# A nanobody against a bacterial winged helix domain

The starting design is a nanobody (VHH) that sits across both the helices and the strands of its target, a bacterial winged helix DNA-binding domain-containing protein. Every structure and outcome here is a computed prediction, with nothing measured in the lab.

Target sequence: MEIDKIIHEPARLRIMMILAGLEQADFKFLVTTLSLTRGNLSRHMEKLESAGYLKVKKSFKGKVPNTSYQLTQEGSKALAQYWENLDAVRRSGEPLINTDS

Starting nanobody: QVQLVESGGGMVQPGGSLRLSCAASGFTFSDYDMSWVRRAPGKGPEWVSVISYKTGSASYADSVEGRFTISRDNAKNTLYLQMNSLKPEDTALYYCAREDYEGDEQYLYWGQGTQVTVSS

A model of the two together, with the target as the first chain:
């Protein structure tokens, strides 16, 4: 049982949960929603991208450039596995009231 | 003084290949994410590909994924785009672009472009 250290970080977990719920989100939305500096957000996105958990989509809104992000299939699977592993850790720490029964 | 000079465009038949180059000067090339952007006749700009300066990972527009490969040579300050299996819809003016930011706002510094024409 191993907790994914890439996901097990407050900002990166929030990023992945947002992307799972919204299908995709742009950089400006994430900066605002997470109250992070641009540099801080970029560093977290780099770690998630290097792990293969998200991909960058570049586009234009009219003539204005836009950067958005989506979870990869690997990222979605990793997030699901993260929750399963975290639940297992939680269960191992719960009182075992009925174990002696 | 920042300069981006694209080359390698030309006319090619469908199914053909071209390799675009972009010579960069006037800035520390290895510190920037770099992109290829294209503008087809009568259309707005379309982001083709981006390559990260830190990791070298690349991302592509869905329309070119599997056919185009972006790469960079930091020692030569040069960005490349290998274009295979070219289609008529790939006909466009192709620009090398450096990503810039002003605060939280993103913008691009563009080269002059190189024309790619795919026709029978």
């Amino acid at each position: 049982m191993e907790i994914d250290k890439i996901i097990h970080e407050p900002a990166r977990l929030r990023i992945m949960m947002i992307l799972a719920g919204l299908e995709q989100a742009d950089f400006k939305f994430l900066v605002t929603t997470l109250s992070l500096t641009r540099g801080n957000l970029s560093r977290h996105m780099e770690k998630l991208e290097s792990a293969g958990y998200l991909k960058v989509k570049k586009s234009f809104k009219g003539k204005v450039p836009n950067t958005s992000y989506q979870l990869t299939q690997e990222g979605s699977k990793a997030l699901a596995q993260y929750w399963e592993n975290l639940d297992a850790v939680r269960r191992s720490g719960e009182p075992l009231i009925n174990t002696d029964s | 003084q920042v300069q981006l000079v694209e080359s390698g465009g030309g006319m090619v038949q469908p199914g053909g290949s071209l390799r675009l180059s972009c010579a960069a000067s006037g800035f520390t090339f290895s510190d920037y994410d770099m992109s290829w952007v294209r503008r087809a006749p009568g259309k707005g700009p379309e982001w083709v590909s981006v390559i990260s300066y830190k990791t070298g990972s690349a991302s592509y527009a869905d329309s070119v994924e599997g056919r185009f490969t972006i790469s960079r040579d930091n020692a030569k300050n040069t960005l490349y785009l290998q274009m295979n299996s070219l289609k008529p819809e790939d006909t466009a003016l192709y620009y090398c672009a450096r990503e810039d930011y002003e605060g939280d706002e993103q913008y691009l510094y563009w080269g002059q472009g190189t024309q790619v024409t795919v026709s029978s």

Numbering runs sequentially along each chain, without an antibody scheme. The binder's framework residues V37, P45, W47 and W110 gather around target F60, joined by L108 of CDR3. CDR2 reaches from target V56 and K58 on the strands to E46 on a helix. In CDR3, E99 and E105 form salt bridges with target K58 and K28 respectively, Y101 leans on target R38, and Q106 meets target P65 and T67.

Each step mutates the best design so far, the template, and is compared with it.

## CDR2 and CDR3 across the helices and strands

The first step, S52->F in CDR2, gives a predicted gain. The serine has no lasting partner, whereas the phenylalanine lies against target V56 and K58. The ring probably covers nonpolar surface that serine cannot reach, on the valine and the hydrocarbon stem of the lysine. F52 joins the template.

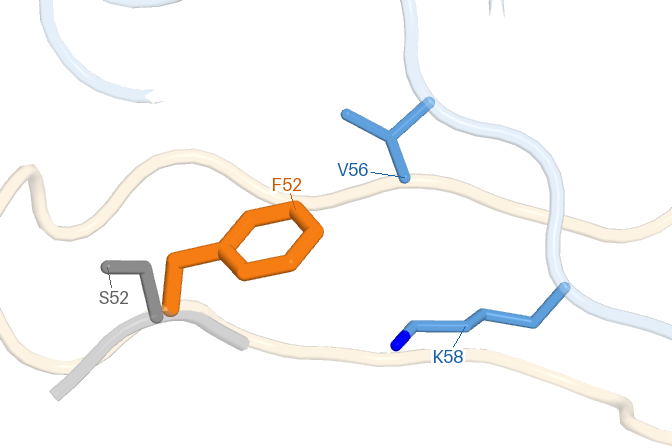
S52->F beside target V56 and K58, with the old side chain in gray, the new one in orange and target residues in blue. These views use one predicted model apiece and draw its polar contacts as dashes; the description keeps to bonds found in a majority of the models.

T55->Y/Y101->D comes out behind in the prediction. In CDR2, position 55 exchanges a hydrogen bond to target E49 for packing against E46. In CDR3, position 101 trades packing against target R38 for a salt bridge with it. The pose also shifts, and binder W47 leaves target S59, F60 and P65. Either mutation could be responsible, and neither is kept.

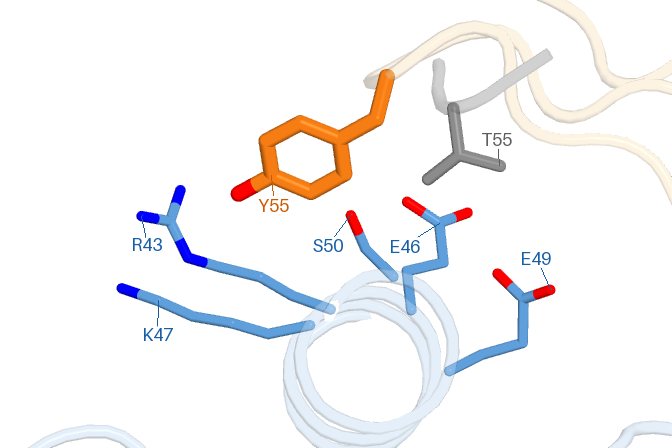
T55->Y with target R43, E46, K47, E49 and S50.

Within CDR3, G103->D/Q106->T is computed to be unfavorable. The glycine only grazes target R38, and the aspartate finds no stable partner, although neighboring D104 gains a salt bridge to that arginine. T106 still rests on target P65 but lacks the glutamine's hydrogen bond to T67. Its shorter reach may matter, though the pair does not isolate that effect.

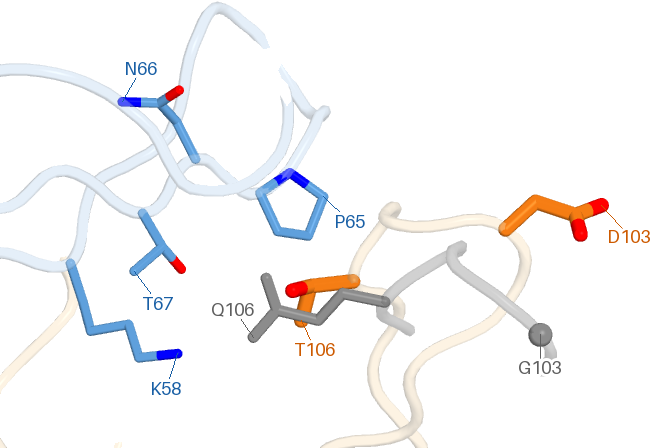
Q106->T and G103->D, with target K58, P65, N66 and T67.

F52->D brings a large predicted loss. The ring's contacts with target V56 and K58 disappear, and a carboxylate ends up close to target E49. The binder likely pays both for the lost packing and for bringing negative charges together, so the template keeps F52.

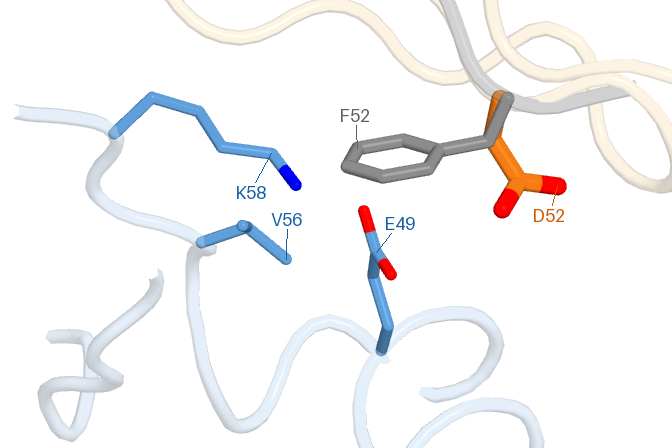
F52->D near target E49, V56 and K58.

With S57->Y in CDR2, the modelled interaction gets weaker. The serine hydrogen-bonds to target E49, while the tyrosine lies against E49 and S50. Binder K54 also loses its packing against target E46 and approaches the like-charged R43, and binder D33 nears E46. A new salt bridge from binder D62 to target K55 apparently does not compensate for the disturbance.

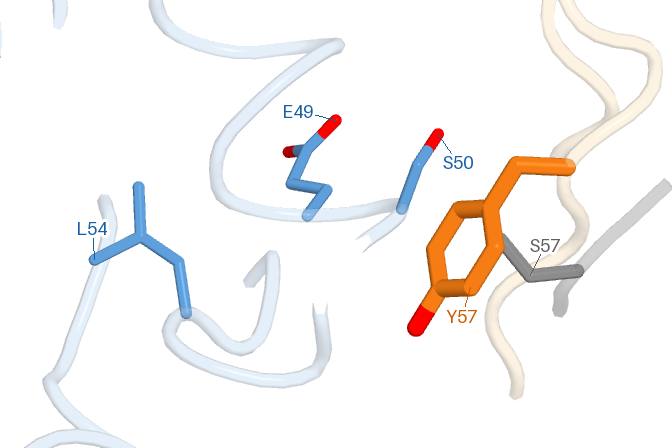
S57->Y alongside target E49, S50 and L54.

L108->G in CDR3 is predicted to be very harmful. The leucine sits against target F60 and P65, and with glycine there the nanobody cannot be placed reliably, leaving no new contacts to interpret. Presumably the leucine completes the hydrophobic cluster that the framework builds around F60, and glycine may loosen the loop as well.

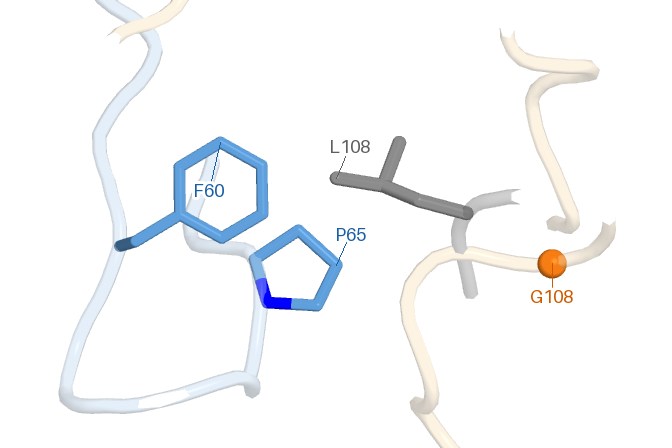
L108->G with target F60 and P65.

## Around target E46, K58 and T67

K54->Y/Q106->E comes out ahead in the prediction. Position 54 gives up a salt bridge with target E46, but the tyrosine spreads over R43, E46 and K47, with a backbone hydrogen bond to E46. E106 keeps the glutamine's contacts, extends its packing to target N66 and T67, and adds a hydrogen bond to the T67 backbone.

Around them, binder Y53 gains a hydrogen bond to target R43 and binder F52 reaches target E46, though the acidic D33 of CDR1 also moves near that glutamate. Both mutated sites look better seated, so the credit cannot be divided. Both mutations enter the template.

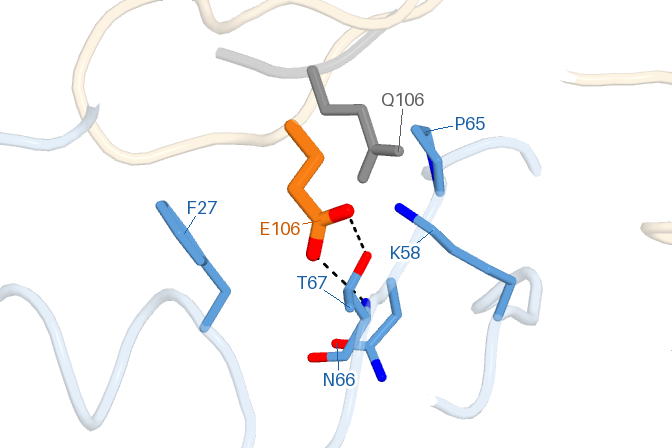
Q106->E among target F27, K58, P65, N66 and T67.

Y54->M/E99->R is computed to be strongly unfavorable. Methionine retains the backbone hydrogen bond and the packing against target R43 and E46, but misses K47. R99 reaches target F27, yet replaces the salt bridge to K58 with a close approach of positive charges, a plausible cost. Among the knock-on changes, binder Y53 loses its bond to target R43, and binder E106 leaves target N66.

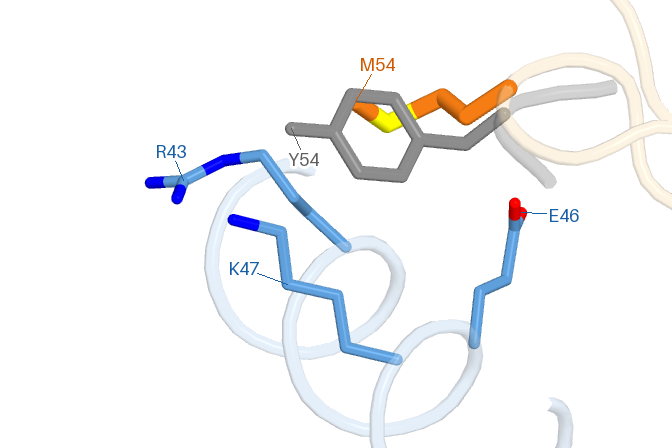
Y54->M beside target R43, E46 and K47.

For V50->T/E99->R, the result is a predicted loss. Threonine in CDR2 touches target K58 as valine does, while R99 again meets target F27 and sits near the charge of K58. Binder W47 slips off target S59, F60 and P65. The recurrence suggests that reversing the charge at 99 is costly, although that mutation has company both times. E99 stays.

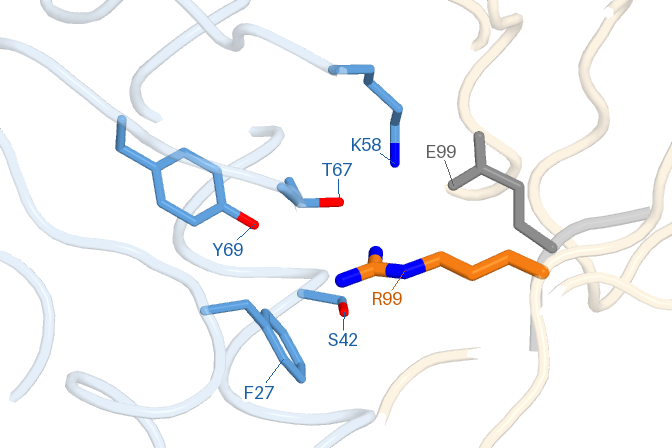
E99->R with target F27, S42, K58, T67 and Y69.

D33->T/Y54->E weakens the modelled interaction. T33 replaces an awkward pairing of acids with a hydrogen bond to target E46, which looks attractive locally. E54, however, holds only E46, losing the tyrosine's coverage of target R43 and K47, and binder Y53 no longer bonds to R43. Losing the ring may outweigh whatever the threonine offers.

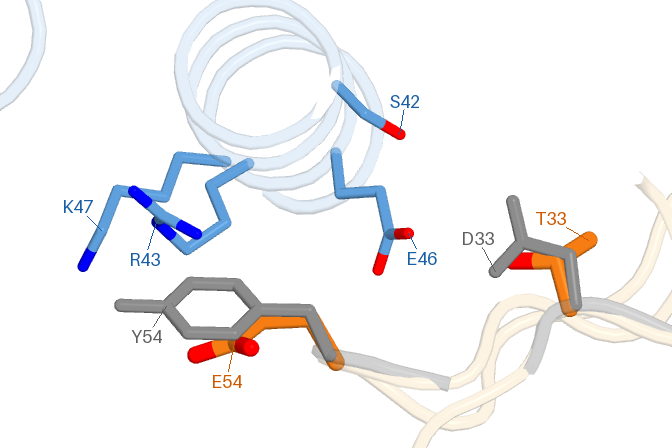
Y54->E and D33->T near target S42, R43, E46 and K47.

E106->L is predicted to be harmful. Leucine keeps contact with target P65 but not N66 or T67, and its side chain cannot form the glutamate's hydrogen bonds. The link from binder Y53 to target R43 also goes. This stretch of strand seems to call for a polar tip as well as packing.

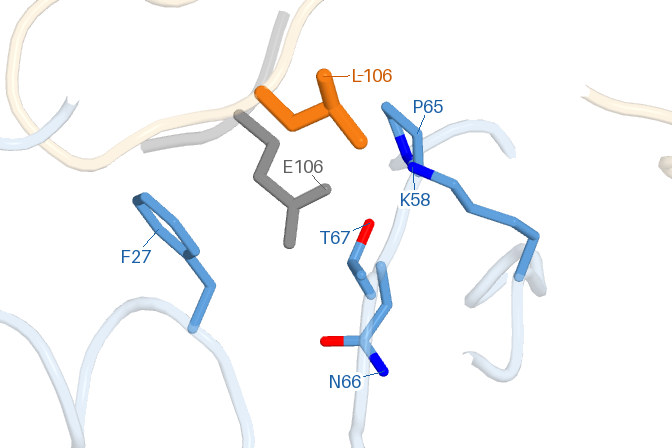
E106->L with target F27, K58, P65, N66 and T67.

In CDR2, F52->N/S59->E falls far behind in the prediction. In the template, F52 rests against target E46 and V56, and binder S59 hydrogen-bonds to the V56 backbone. The variant has no trustworthy placement, so its contacts cannot explain the result. Disturbing both holds on V56 is a reasonable guess at the cause.

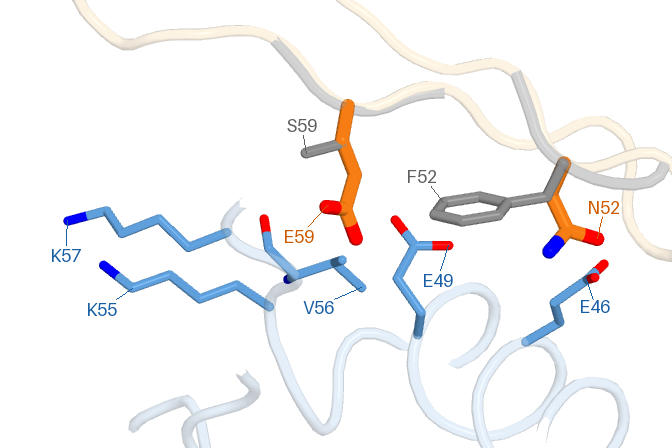
F52->N and S59->E laid onto the earlier design's pose, with target E46, E49, K55, V56 and K57.

E106->W produces a predicted loss. The indole finds target F27 and T67, but gives up P65, N66 and the hydrogen bonds to T67. As with leucine, hydrophobic bulk appears to be a poor exchange for the glutamate's polar contacts, and E106 remains.

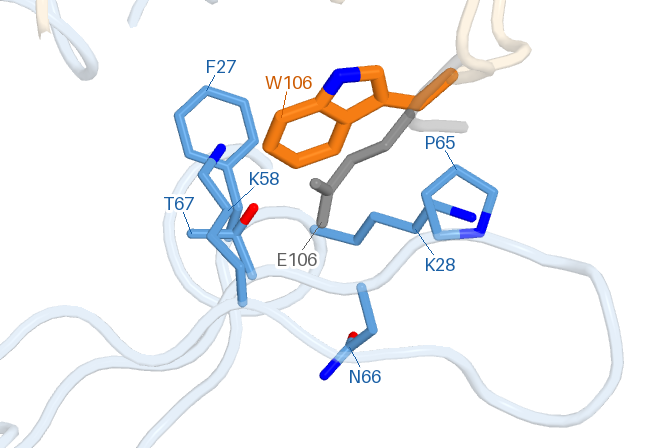
E106->W among target F27, K28, K58, P65, N66 and T67.

Y54->F leaves the prediction essentially unchanged. Phenylalanine covers target R43, E46 and K47 just as tyrosine does and preserves the backbone hydrogen bond to E46. This suggests that the ring does the work and the hydroxyl adds little. The template retains Y54.

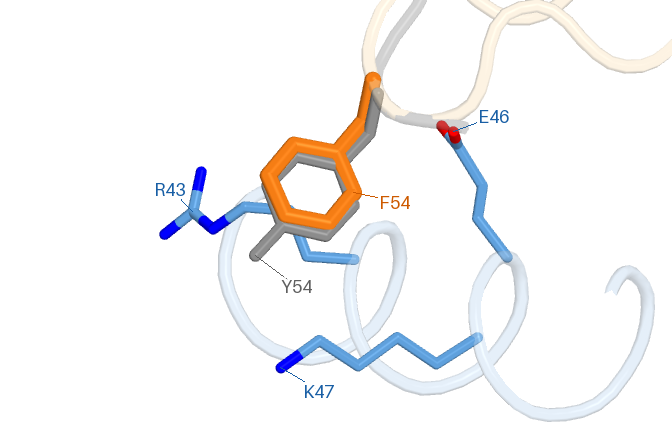
Y54->F against target R43, E46 and K47.

## Target K28, R38 and the neighboring surfaces

E105->S in CDR3 is predicted to be harmless, with no real gain either. The glutamate lies along target K28 and forms a salt bridge with it, whereas serine hardly reaches it. Binder W47 also loses target S59, F60 and P65. The lost contacts do not explain the level result, though a salt bridge competing with water can be worth little. E105 is left in place.

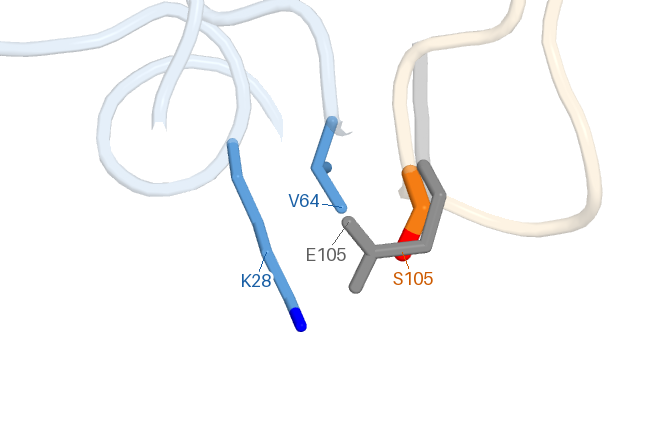
E105->S with target K28 and V64.

With Y53->K/D104->L, the modelled interaction gets stronger. Position 53 loses its hydrogen bond to target R43, and the lysine only brushes E46. Position 104 exchanges a salt bridge with target R38 for packing against K28 and V31. Binder Y54 picks up target S42, while binder W47 loses target S59, F60 and P65.

The leucine's nonpolar contact is a tempting explanation, but a positive charge near target E46 could also help, and this step cannot separate them. Both mutations are carried forward.

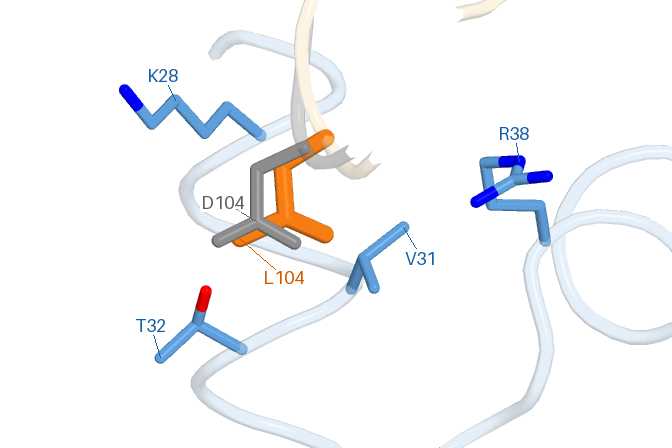
D104->L beside target K28, V31, T32 and R38.

Y101->K comes out far behind in the prediction. The tyrosine lies against target F27 and R38, while the lysine settles on nothing. Binder E102 now meets R38, but E105 loses its salt bridge to target K28, and E106 comes away from target P65 and N66. The ring probably helps seat CDR3 as a whole, a job ill suited to a flexible cation facing an arginine.

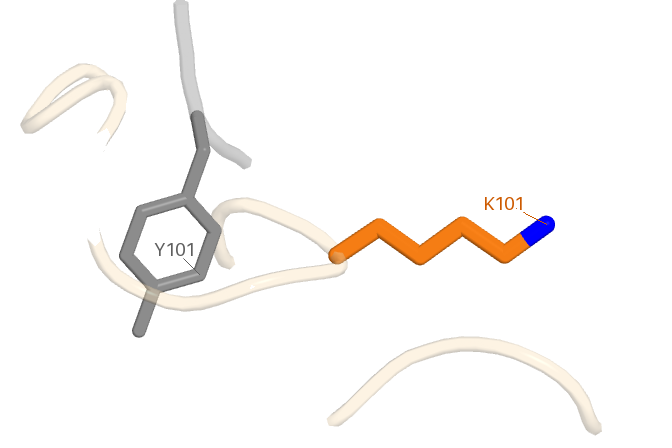
Y101->K with the old binder laid onto the new pose, where no target residue is near enough to be drawn.

D33->H/T55->S carries a large predicted loss. Histidine replaces the like-charge approach to target E46 with a hydrogen bond. But where T55 hydrogen-bonds to E46 through backbone and side chain and fits against target E46 and S50, serine only skims them. CDR3 also loses contacts with target V31 and P65 and its salt bridge to K28. Threonine's methyl group may help position CDR2, although the histidine could share the blame.

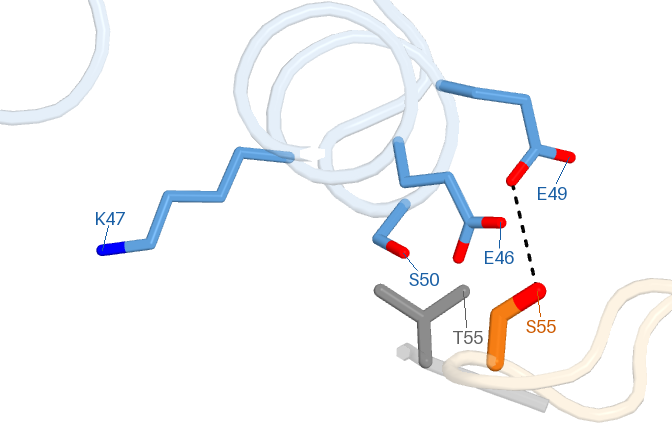
T55->S near target E46, K47, E49 and S50.

E106->N is computed to be unfavorable. Asparagine makes only glancing contact with target P65 and T67 and lacks the glutamate's hydrogen bonds, though binder W47 recovers target S59, F60 and P65. Polarity alone seems insufficient at 106, where the side chain probably also needs the length to reach T67.

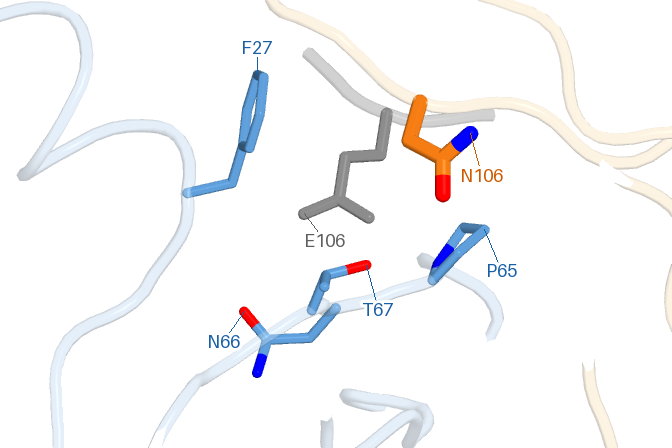
E106->N with target F27, P65, N66 and T67.

## The interface as a whole

The best design carries S52->F/Y53->K/K54->Y/D104->L/Q106->E. It comes out far ahead of the start in the prediction, with moderate confidence in the modelled interface.

Final nanobody: QVQLVESGGGMVQPGGSLRLSCAASGFTFSDYDMSWVRRAPGKGPEWVSVIFKYTGSASYADSVEGRFTISRDNAKNTLYLQMNSLKPEDTALYYCAREDYEGLEEYLYWGQGTQVTVSS

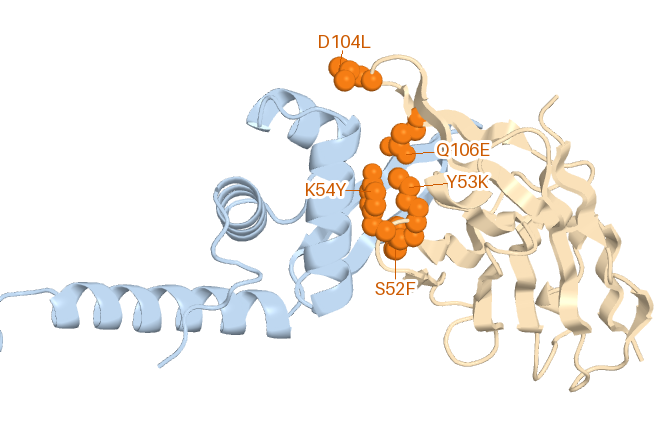
The whole final complex, with the target in pale blue, the binder in pale orange and side chains that differ from the start as orange spheres.

On the target's strands, the predictions favor a hydrophobic cluster around F60, built from binder L108 and framework residues V37, P45 and W110. Beside it they favor a long hydrogen-bonding side chain at 106, with glutamate reaching target T67 where leucine, tryptophan and asparagine make no such bonds. An acid at 99 opposite target K58 also seems preferred, though that evidence comes from paired mutations.

Toward the helices, the predictions favor aromatic rings on the binder: F52 spanning target E46, E49 and V56, tyrosine or phenylalanine at 54 over target R43 and E46, and Y101 against target F27 and R38. Compact hydroxyl side chains, T55 and S57, suit target E46 and E49. Leucine at 104, against target K28 and V31, is favored together with lysine at 53.

The predictions argue against putting a charge in place of the rings at 52 or 101, removing the side chain at 108, placing a bulky ring at 57 or facing target K58 with arginine. Salt bridges alone are a poor guide: the one from binder E105 is dispensable in the model, and others are given up in steps that bring predicted gains along with broader packing.